The target is protein TusB from Pseudomonadota.

Target sequence: MLHTLSVSPWHADIAAMLRLMEHGDDLVLLSDGVTAAIADGRFLEILQSAPITLYVLQDDVDARGLAGQIADSVGRVSYTDFVRLTVKHAGQLAW

Starting nanobody, numbered sequentially along its chain: EVQLVESGGGLVQAGGSLRLFCAASGFTFSKAVMAWLRQAPGKRREWVADIYLSLPTRYADSVKDRFTISRDNAKNTVSLQMNSLKPEDTAIYFCARGKPGTSYDSYKDEEGYAYWGQGTQVTVSS

This is the structural model for those sequences.
Amino acid sequence: MLHTLSVSPWHADIAAMLRLMEHGDDLVLLSDGVTAAIADGRFLEILQSAPITLYVLQDDVDARGLAGQIADSVGRVSYTDFVRLTVKHAGQLAW
Amino acid sequence: EVQLVESGGGLVQAGGSLRLFCAASGFTFSKAVMAWLRQAPGKRREWVADIYLSLPTRYADSVKDRFTISRDNAKNTVSLQMNSLKPEDTAIYFCARGKPGTSYDSYKDEEGYAYWGQGTQVTVSS
């Protein structure tokens, strides 16, 4: 399953997201959702403990001036890489 | 300290197969872009293949469908299975780790990589 988060983690049901995540799922942070990947942030630790691989869309990070604040452990993907993730998974769940 | 040590190179006849290994240490292996690049005599190092997180693996057009990159996060190793080898594949093969904090698109050439092994020679005879 491919998960996407396009809103600030402060306005999202993180608990519901975690309940539906399974091993082998990917999570891509988009738009305001990229703020969940800020280094040493409270949401980053929570998301990195989940059985998923975490990515941010680089263009959305750059648009917010956050490139220097995103943890190095989070994958940084272009739109092309994002499309490759959508093809990899049979289904998608937006949050 | 980042260390990358390649092995598995050698002499092989055209059409044959070879498997390269890279032992990595000194960084969080599972979170890094890992790649193989190669350098033929008198040429620049060219990107061959890379592996990053859960993204599908990527290959240079010249090796697509013949080479397979894989990694074992438990052993901190990257390998390159090379099938249907051609004399044009003759080169020194380098294991490399991508520069942190850059977009994955940056890793299709040598400037995207900060850390390199010593290289292992692959020679394909006709």

Every statement about binding rests on a prediction, with structures and outcomes alike computed rather than measured.

## Round 1: Leu53 and Asp105

Q: The binder's Leu53 rests against the target's Thr53 and Tyr55, while its Asp105 hydrogen-bonds to target Ser78, near the like-charged Asp81. What follows from changing leucine 53 to isoleucine and aspartate 105 to glutamine?

A: The variant is predicted to bind much more weakly, and the starting design stays. No reliable pose emerges, so altered branching at 53 and a disturbed hydrogen bond at 105 both remain possible causes.

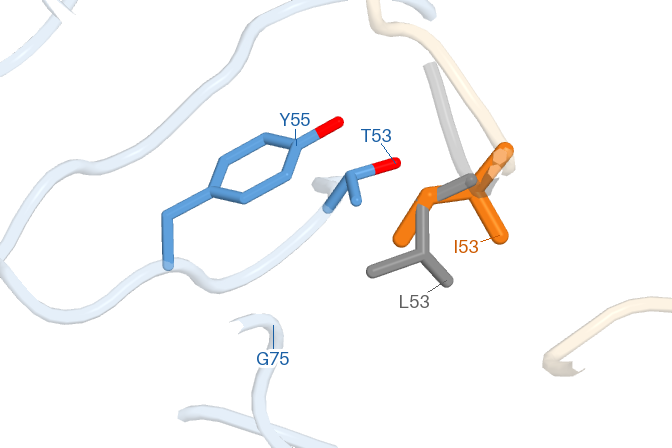
Leucine 53 to isoleucine beside target Thr53, Tyr55 and Gly75, with the old side chain gray, the new one orange and target residues blue. Throughout, dashed lines are the polar contacts of just the one model drawn; the text counts only contacts that most of the models share.

## Round 2: Ser54 and Asp105

Q: Binder Ser54 hydrogen-bonds to target Asp26, Tyr55 and Lys88, and binder Asp105 to target Ser78. What about serine 54 to arginine with aspartate 105 to glutamate?

A: The pair is expected to hurt badly and is dropped. The binder cannot be placed with confidence. Arginine may be too large for serine's polar niche, though glutamate could share the blame.

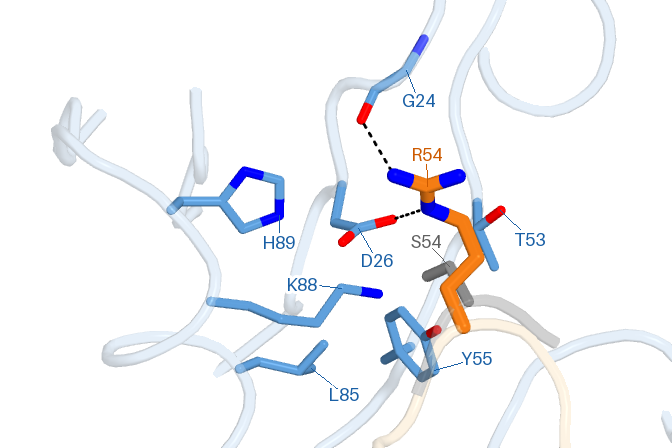
Serine 54 to arginine among target residues including Asp26, Tyr55 and Lys88.

## Round 3: Leu55 and Pro56

Q: Binder Leu55 lies against target Tyr55 and Leu85, and the backbone of binder Pro56 hydrogen-bonds to target Arg84. How do leucine 55 to tyrosine and proline 56 to serine fare?

A: Much weaker binding is predicted, with no dependable pose, and neither is kept. The ring may crowd the interface, or losing proline may loosen this loop, CDR2.

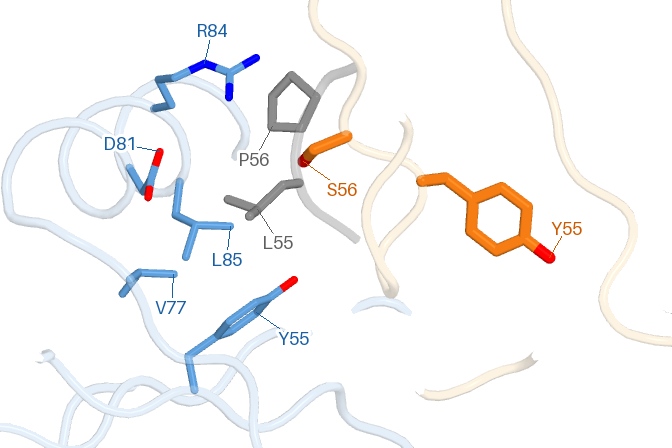
Leucine 55 to tyrosine and proline 56 to serine, overlaid on the earlier pose near target Tyr55, Arg84 and Leu85.

## Round 4: Tyr52

Q: Binder Tyr52 sits against target Gly75. What does tyrosine 52 to leucine do?

A: This variant is predicted to bind more tightly and becomes the best design so far. Leu52 only grazes target Tyr55 and Arg84, but binder Leu55 gains target Asp81, and binder Tyr104 gains target Tyr55 and Gly75. The smaller side chain probably lets its neighbours settle, although binder Pro56 loses its packing against target Arg84, and binder Asp105 its bond to target Ser78.

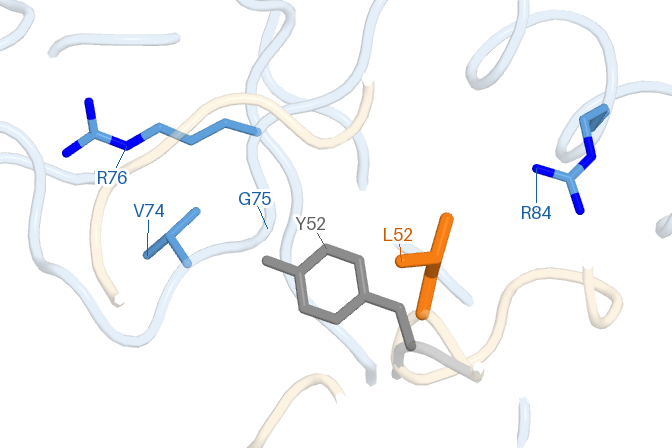
Tyrosine 52 to leucine with target Val74, Gly75, Arg76 and Arg84.

## Round 5: Gly101

Q: In the binder's CDR3 loop, the Gly101 backbone hydrogen-bonds to target Arg76. What comes of glycine 101 to aspartate?

A: It is expected to hurt greatly, leaving no trustworthy pose, so glycine stays. An acid might attract the target's arginine, but the loop may need glycine's small size or unusual backbone angles.

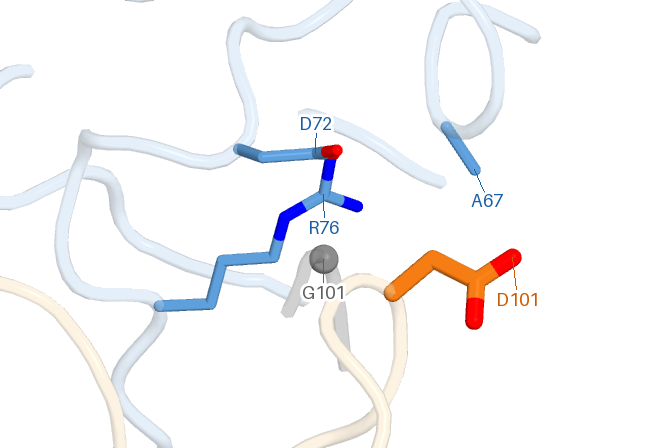
Glycine 101 to aspartate near target Ala67, Asp72 and Arg76.

## Round 6: Thr57

Q: Binder Thr57 now only brushes target Arg84. How does threonine 57 to proline fare?

A: The mutation is expected to help and is carried forward. The Pro57 backbone hydrogen-bonds to target Arg84, binder Pro56 and Asp105 recover their lost contacts, and binder Lys31 meets target Ser73, though binder Tyr104 loses some packing. Proline restricts the backbone and plausibly holds CDR2 in a suitable shape.

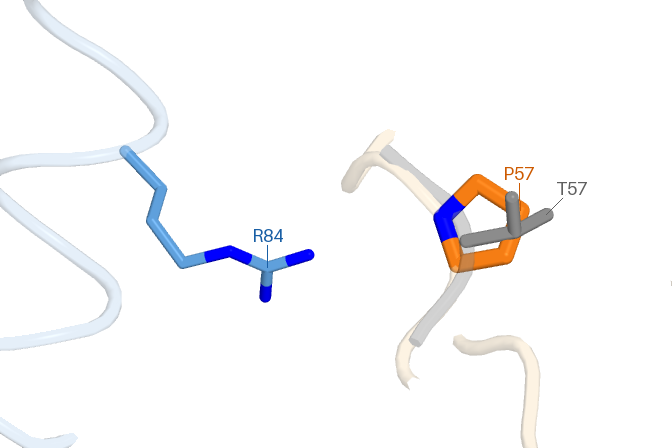
Threonine 57 to proline beside target Arg84.

## Round 7: Leu55

Q: Binder Leu55 nestles among target Tyr55, Asp81 and Leu85. What happens on changing leucine 55 to tryptophan?

A: The variant is predicted to bind far more weakly and has no convincing pose, so leucine remains. Together with the earlier tyrosine variant, this suggests too little room for an aromatic ring.

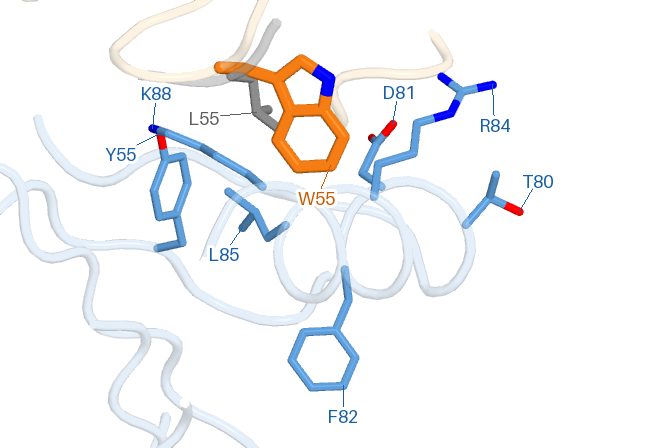
Leucine 55 to tryptophan among target residues including Tyr55, Asp81 and Leu85.

## Round 8: Thr102 and Ser103

Q: Binder Thr102 skims target Arg76, and binder Ser103 leans on target Gln58. What about threonine 102 to serine with serine 103 to threonine?

A: Weaker binding is predicted, and the pair is set aside. Both positions keep their contacts, while packing elsewhere is partly gained and partly lost. The contacts offer no clear explanation.

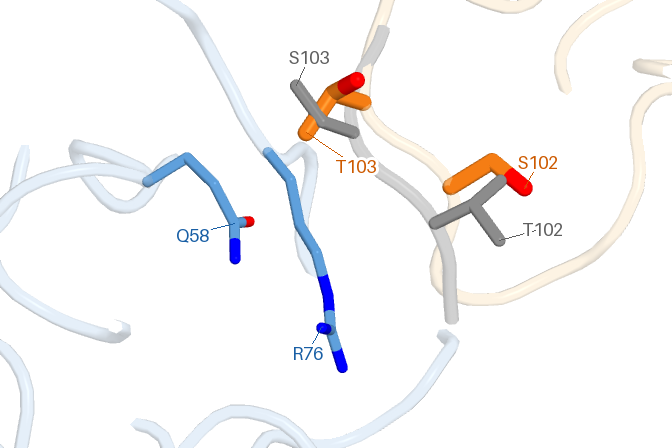
Serine 103 to threonine and threonine 102 to serine, with target Gln58 and Arg76.

## Round 9: Thr102 and Tyr104

Q: Binder Tyr104 lies against target Asp81 and pairs backbone to backbone with target Arg76, which binder Thr102 lightly touches. How do threonine 102 to glycine and tyrosine 104 to asparagine fare?

A: They are expected to hurt and are not kept. Asn104 adds hydrogen bonds to target Arg76 and Asp81, but contacts elsewhere go, including that of binder Ser103 with target Gln58. The new bonds may not repay the lost ring, or glycine may leave the loop too mobile.

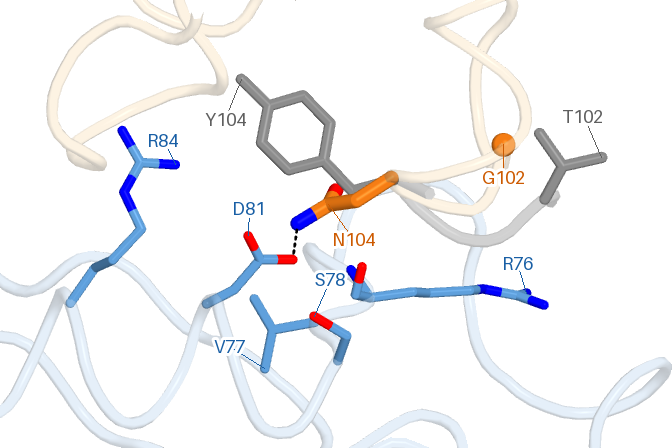
Tyrosine 104 to asparagine and threonine 102 to glycine near target Arg76, Val77 and Asp81.

## Round 10: Ser103 and Tyr107

Q: Binder Ser103 contacts target Gln58, while binder Tyr107 has no lasting partner on the target. What follows from serine 103 to isoleucine and tyrosine 107 to phenylalanine?

A: Tighter binding is predicted, making this the best design so far. Ile103 spans target Gln58 and Ser78, and, among other shifts, binder Tyr104 regains target Tyr55 and Gly75. Phe107 makes no steady contact, so isoleucine's reach is a plausible reason, though this round cannot separate the two.

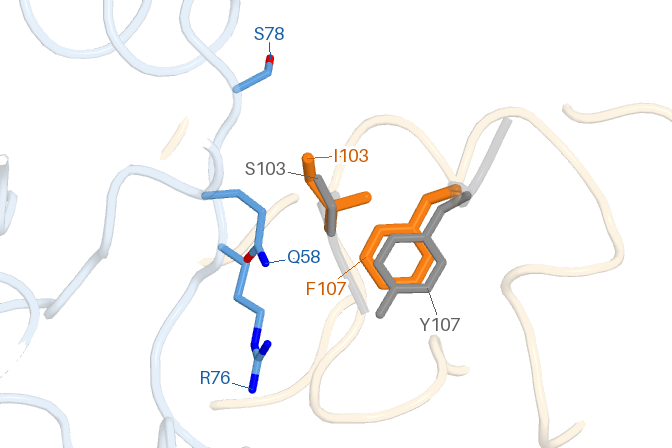
Serine 103 to isoleucine and tyrosine 107 to phenylalanine, with target Gln58, Arg76 and Ser78.

## Round 11: Pro56

Q: Binder Pro56 holds target Arg84 through a backbone hydrogen bond. What does proline 56 to valine do?

A: It is expected to hurt severely, so proline stays. The bond survives and little else shifts, so the contacts do not explain the drop. Proline's ring may matter for shaping the loop.

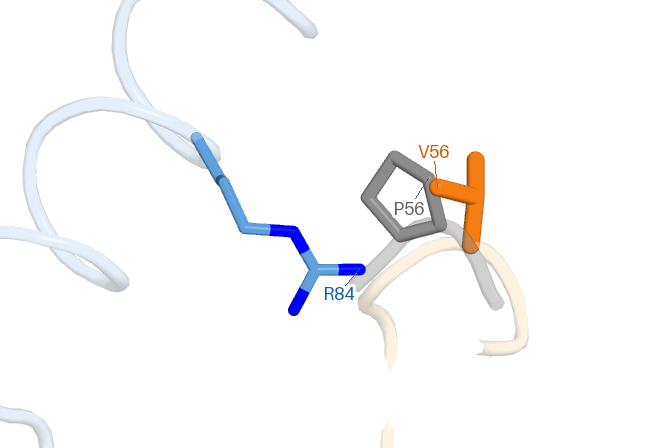
Proline 56 to valine beside target Arg84.

## Round 12: Leu53 and Tyr104

Q: Binder Leu53 touches target Thr53 and Tyr55, while binder Tyr104 covers target Tyr55, Gly75, Arg76, Val77 and Asp81. What about leucine 53 to histidine with tyrosine 104 to phenylalanine?

A: The variant is predicted to bind more tightly, and both mutations are kept. The contacts are unchanged and leave the gain unexplained. Removing a partly buried hydroxyl could lower the cost of shedding water, or histidine's flat ring could suit the target's Tyr55.

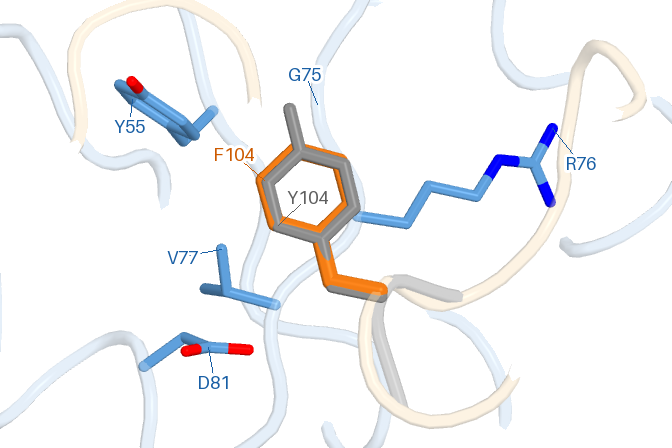
Tyrosine 104 to phenylalanine with target Tyr55, Gly75, Arg76, Val77 and Asp81.

## Round 13: Arg58

Q: Binder Arg58 lies against target Arg84, although both are positively charged. How does arginine 58 to tyrosine fare?

A: Far weaker binding is predicted, and arginine is retained. Tyr58 removes the like-charge pairing, keeps the packing and hydrogen-bonds to target Asp81 and Arg84, so the contacts fail to account for the result.

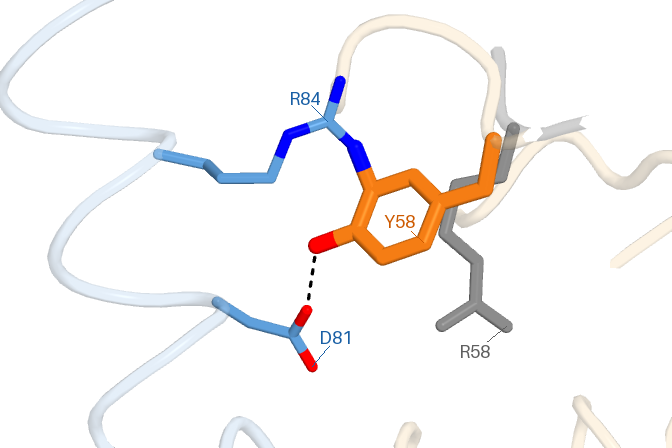
Arginine 58 to tyrosine beside target Asp81 and Arg84.

## Round 14: Arg58 again

Q: With binder Arg58 still against target Arg84, what comes of arginine 58 to glutamine?

A: This too is expected to hurt greatly, gives no reliable pose and is dropped. Arginines can stack their flat charged groups, especially near an acid such as target Asp81, which may be why neither neutral replacement serves.

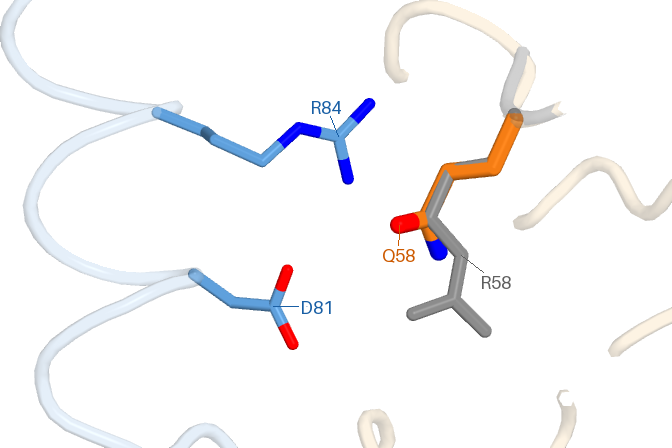
Arginine 58 to glutamine, overlaid on the earlier pose beside target Asp81 and Arg84.

## Round 15: Ile103

Q: Binder Ile103 bridges target Gln58 and Ser78. What happens with isoleucine 103 to threonine?

A: The variant is predicted to bind much more weakly, so isoleucine stays. Thr103 merely brushes target Gln58 and Arg76. Binder Phe104 loses its packing against target Arg76, and binder Asp105 its bond to target Ser78. Threonine shares isoleucine's branching, so length and nonpolar surface seem to be what is missing.

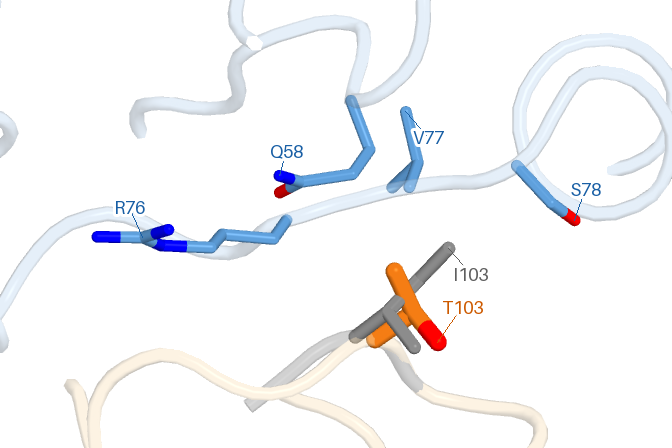
Isoleucine 103 to threonine with target Gln58, Arg76, Val77 and Ser78.

## Round 16: Lys31 and Phe104

Q: Binder Lys31 grazes target Gln48 and Ser73, and binder Phe104 covers the target patch that includes Tyr55, Val77 and Asp81. What about lysine 31 to threonine with phenylalanine 104 to glutamate?

A: The pair is expected to hurt badly and is discarded. The binder adopts another pose, with its Thr31 against target Leu93 and Trp95 and its Glu104 just reaching target Ala15. Replacing the ring with an acid beside target Asp81 is a likely cause, though it is not tested alone.

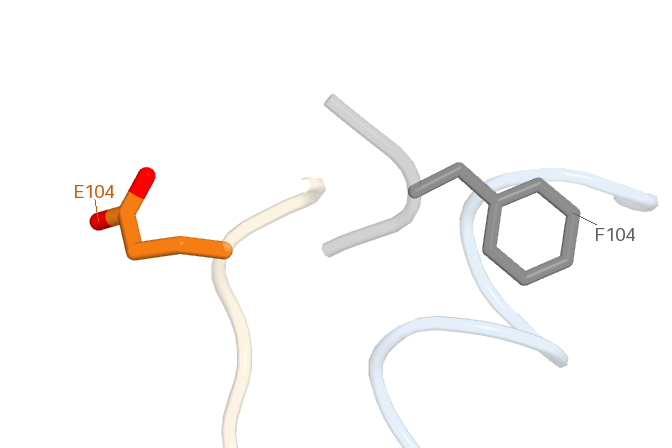
Phenylalanine 104 to glutamate, with the earlier binder overlaid on the variant's pose and no target residues drawn.

## Round 17: His53

Q: Binder His53 rests on target Thr53 and Tyr55. What does histidine 53 to alanine do?

A: Weaker binding is predicted, and histidine remains. Ala53 keeps target Tyr55 but loses target Thr53, probably because a methyl group cannot span both. A new backbone bond between binder Gly101 and target Asp72 apparently does not compensate.

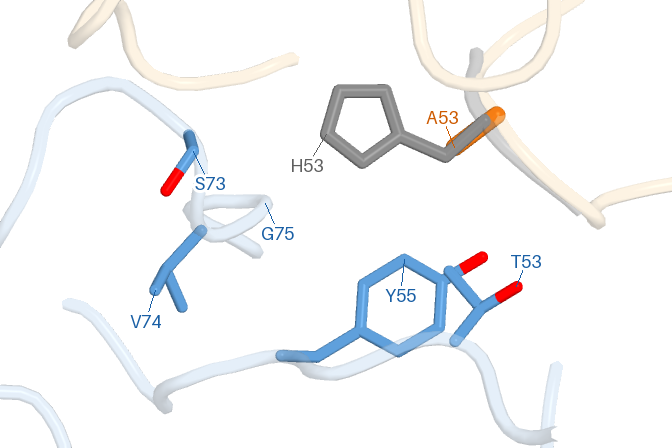
Histidine 53 to alanine near target Thr53, Tyr55 and Gly75.

## Round 18: Ile103 again

Q: Binder Ile103 still lies across target Gln58 and Ser78. How does isoleucine 103 to serine fare?

A: The reversal is expected to hurt and is not adopted. Ser103 reaches only target Gln58. Because binder Phe107 is still present, this isolates a benefit from isoleucine, probably its broader packing. Serine costs less than threonine, so size alone does not set the order.

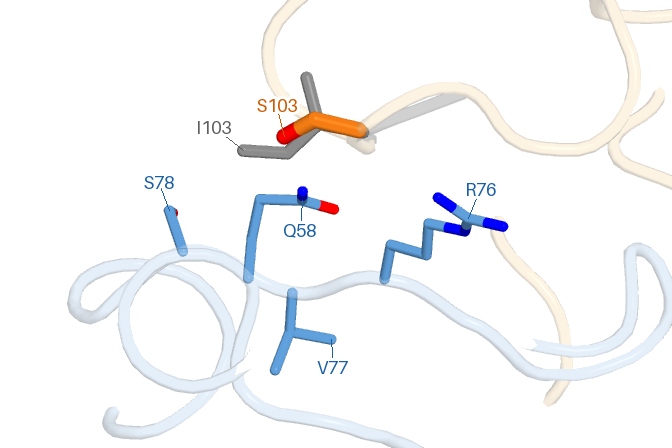
Isoleucine 103 to serine with target Gln58, Arg76, Val77 and Ser78.

## Round 19: Pro56 and Thr102

Q: The backbone of binder Pro56 bonds to target Arg84, and binder Thr102 skims target Arg76. What follows from proline 56 to tryptophan and threonine 102 to glutamate?

A: The variant is predicted to bind far more weakly, cannot be placed reliably and is dropped. Losing proline's constraint would fit the other results at 56, although glutamate may contribute.

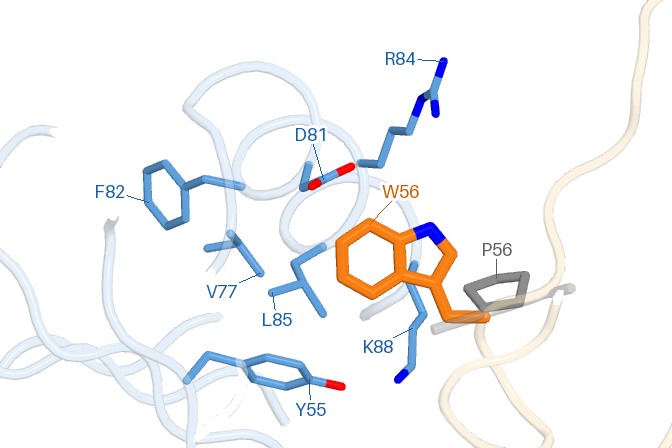
Proline 56 to tryptophan among target residues including Asp81, Arg84 and Leu85.

## What the target favors

The best design overall comes from round 12: EVQLVESGGGLVQAGGSLRLFCAASGFTFSKAVMAWLRQAPGKRREWVADILHSLPPRYADSVKDRFTISRDNAKNTVSLQMNSLKPEDTAIYFCARGKPGTIFDSFKDEEGYAYWGQGTQVTVSS

It is predicted to bind much more tightly than the start, with a confidently modelled interface. It carries tyrosine 52 to leucine, leucine 53 to histidine, threonine 57 to proline, serine 103 to isoleucine, tyrosine 104 to phenylalanine and tyrosine 107 to phenylalanine.

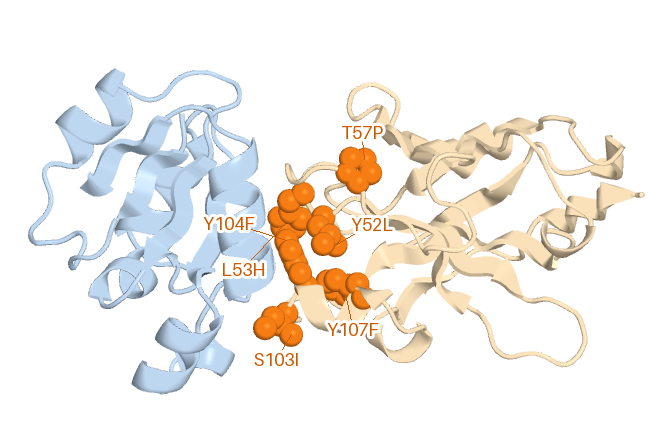
The whole final complex, with the target pale blue, the binder pale orange and side chains that differ from the start as orange spheres.

The binder's CDR2 and CDR3 carry the interface. In CDR2, the predictions favor leucine over tyrosine at 52, a side chain at 53 that spans target Thr53 and Tyr55, and leucine at 55 against target Leu85. A small polar serine at 54 bonds to target Asp26, Tyr55 and Lys88, though it is never varied alone. Prolines are favored at 56 and 57, probably for loop shape, as is arginine at 58, despite the like charge of target Arg84.

In CDR3, they favor glycine at 101, nonpolar isoleucine at 103 across target Gln58 and Ser78, and an aromatic residue at 104 whose backbone pairs with target Arg76. Aspartate at 105, changed only in pairs, supplies a hydrogen bond to target Ser78.

The predictions argue against aromatic bulk at binder position 55, replacing the binder's Pro56 or Arg58, shortening its side chains at 53 or 103, and placing an acid at 101 or, probably, 104. They also caution against trading these features for extra hydrogen bonds.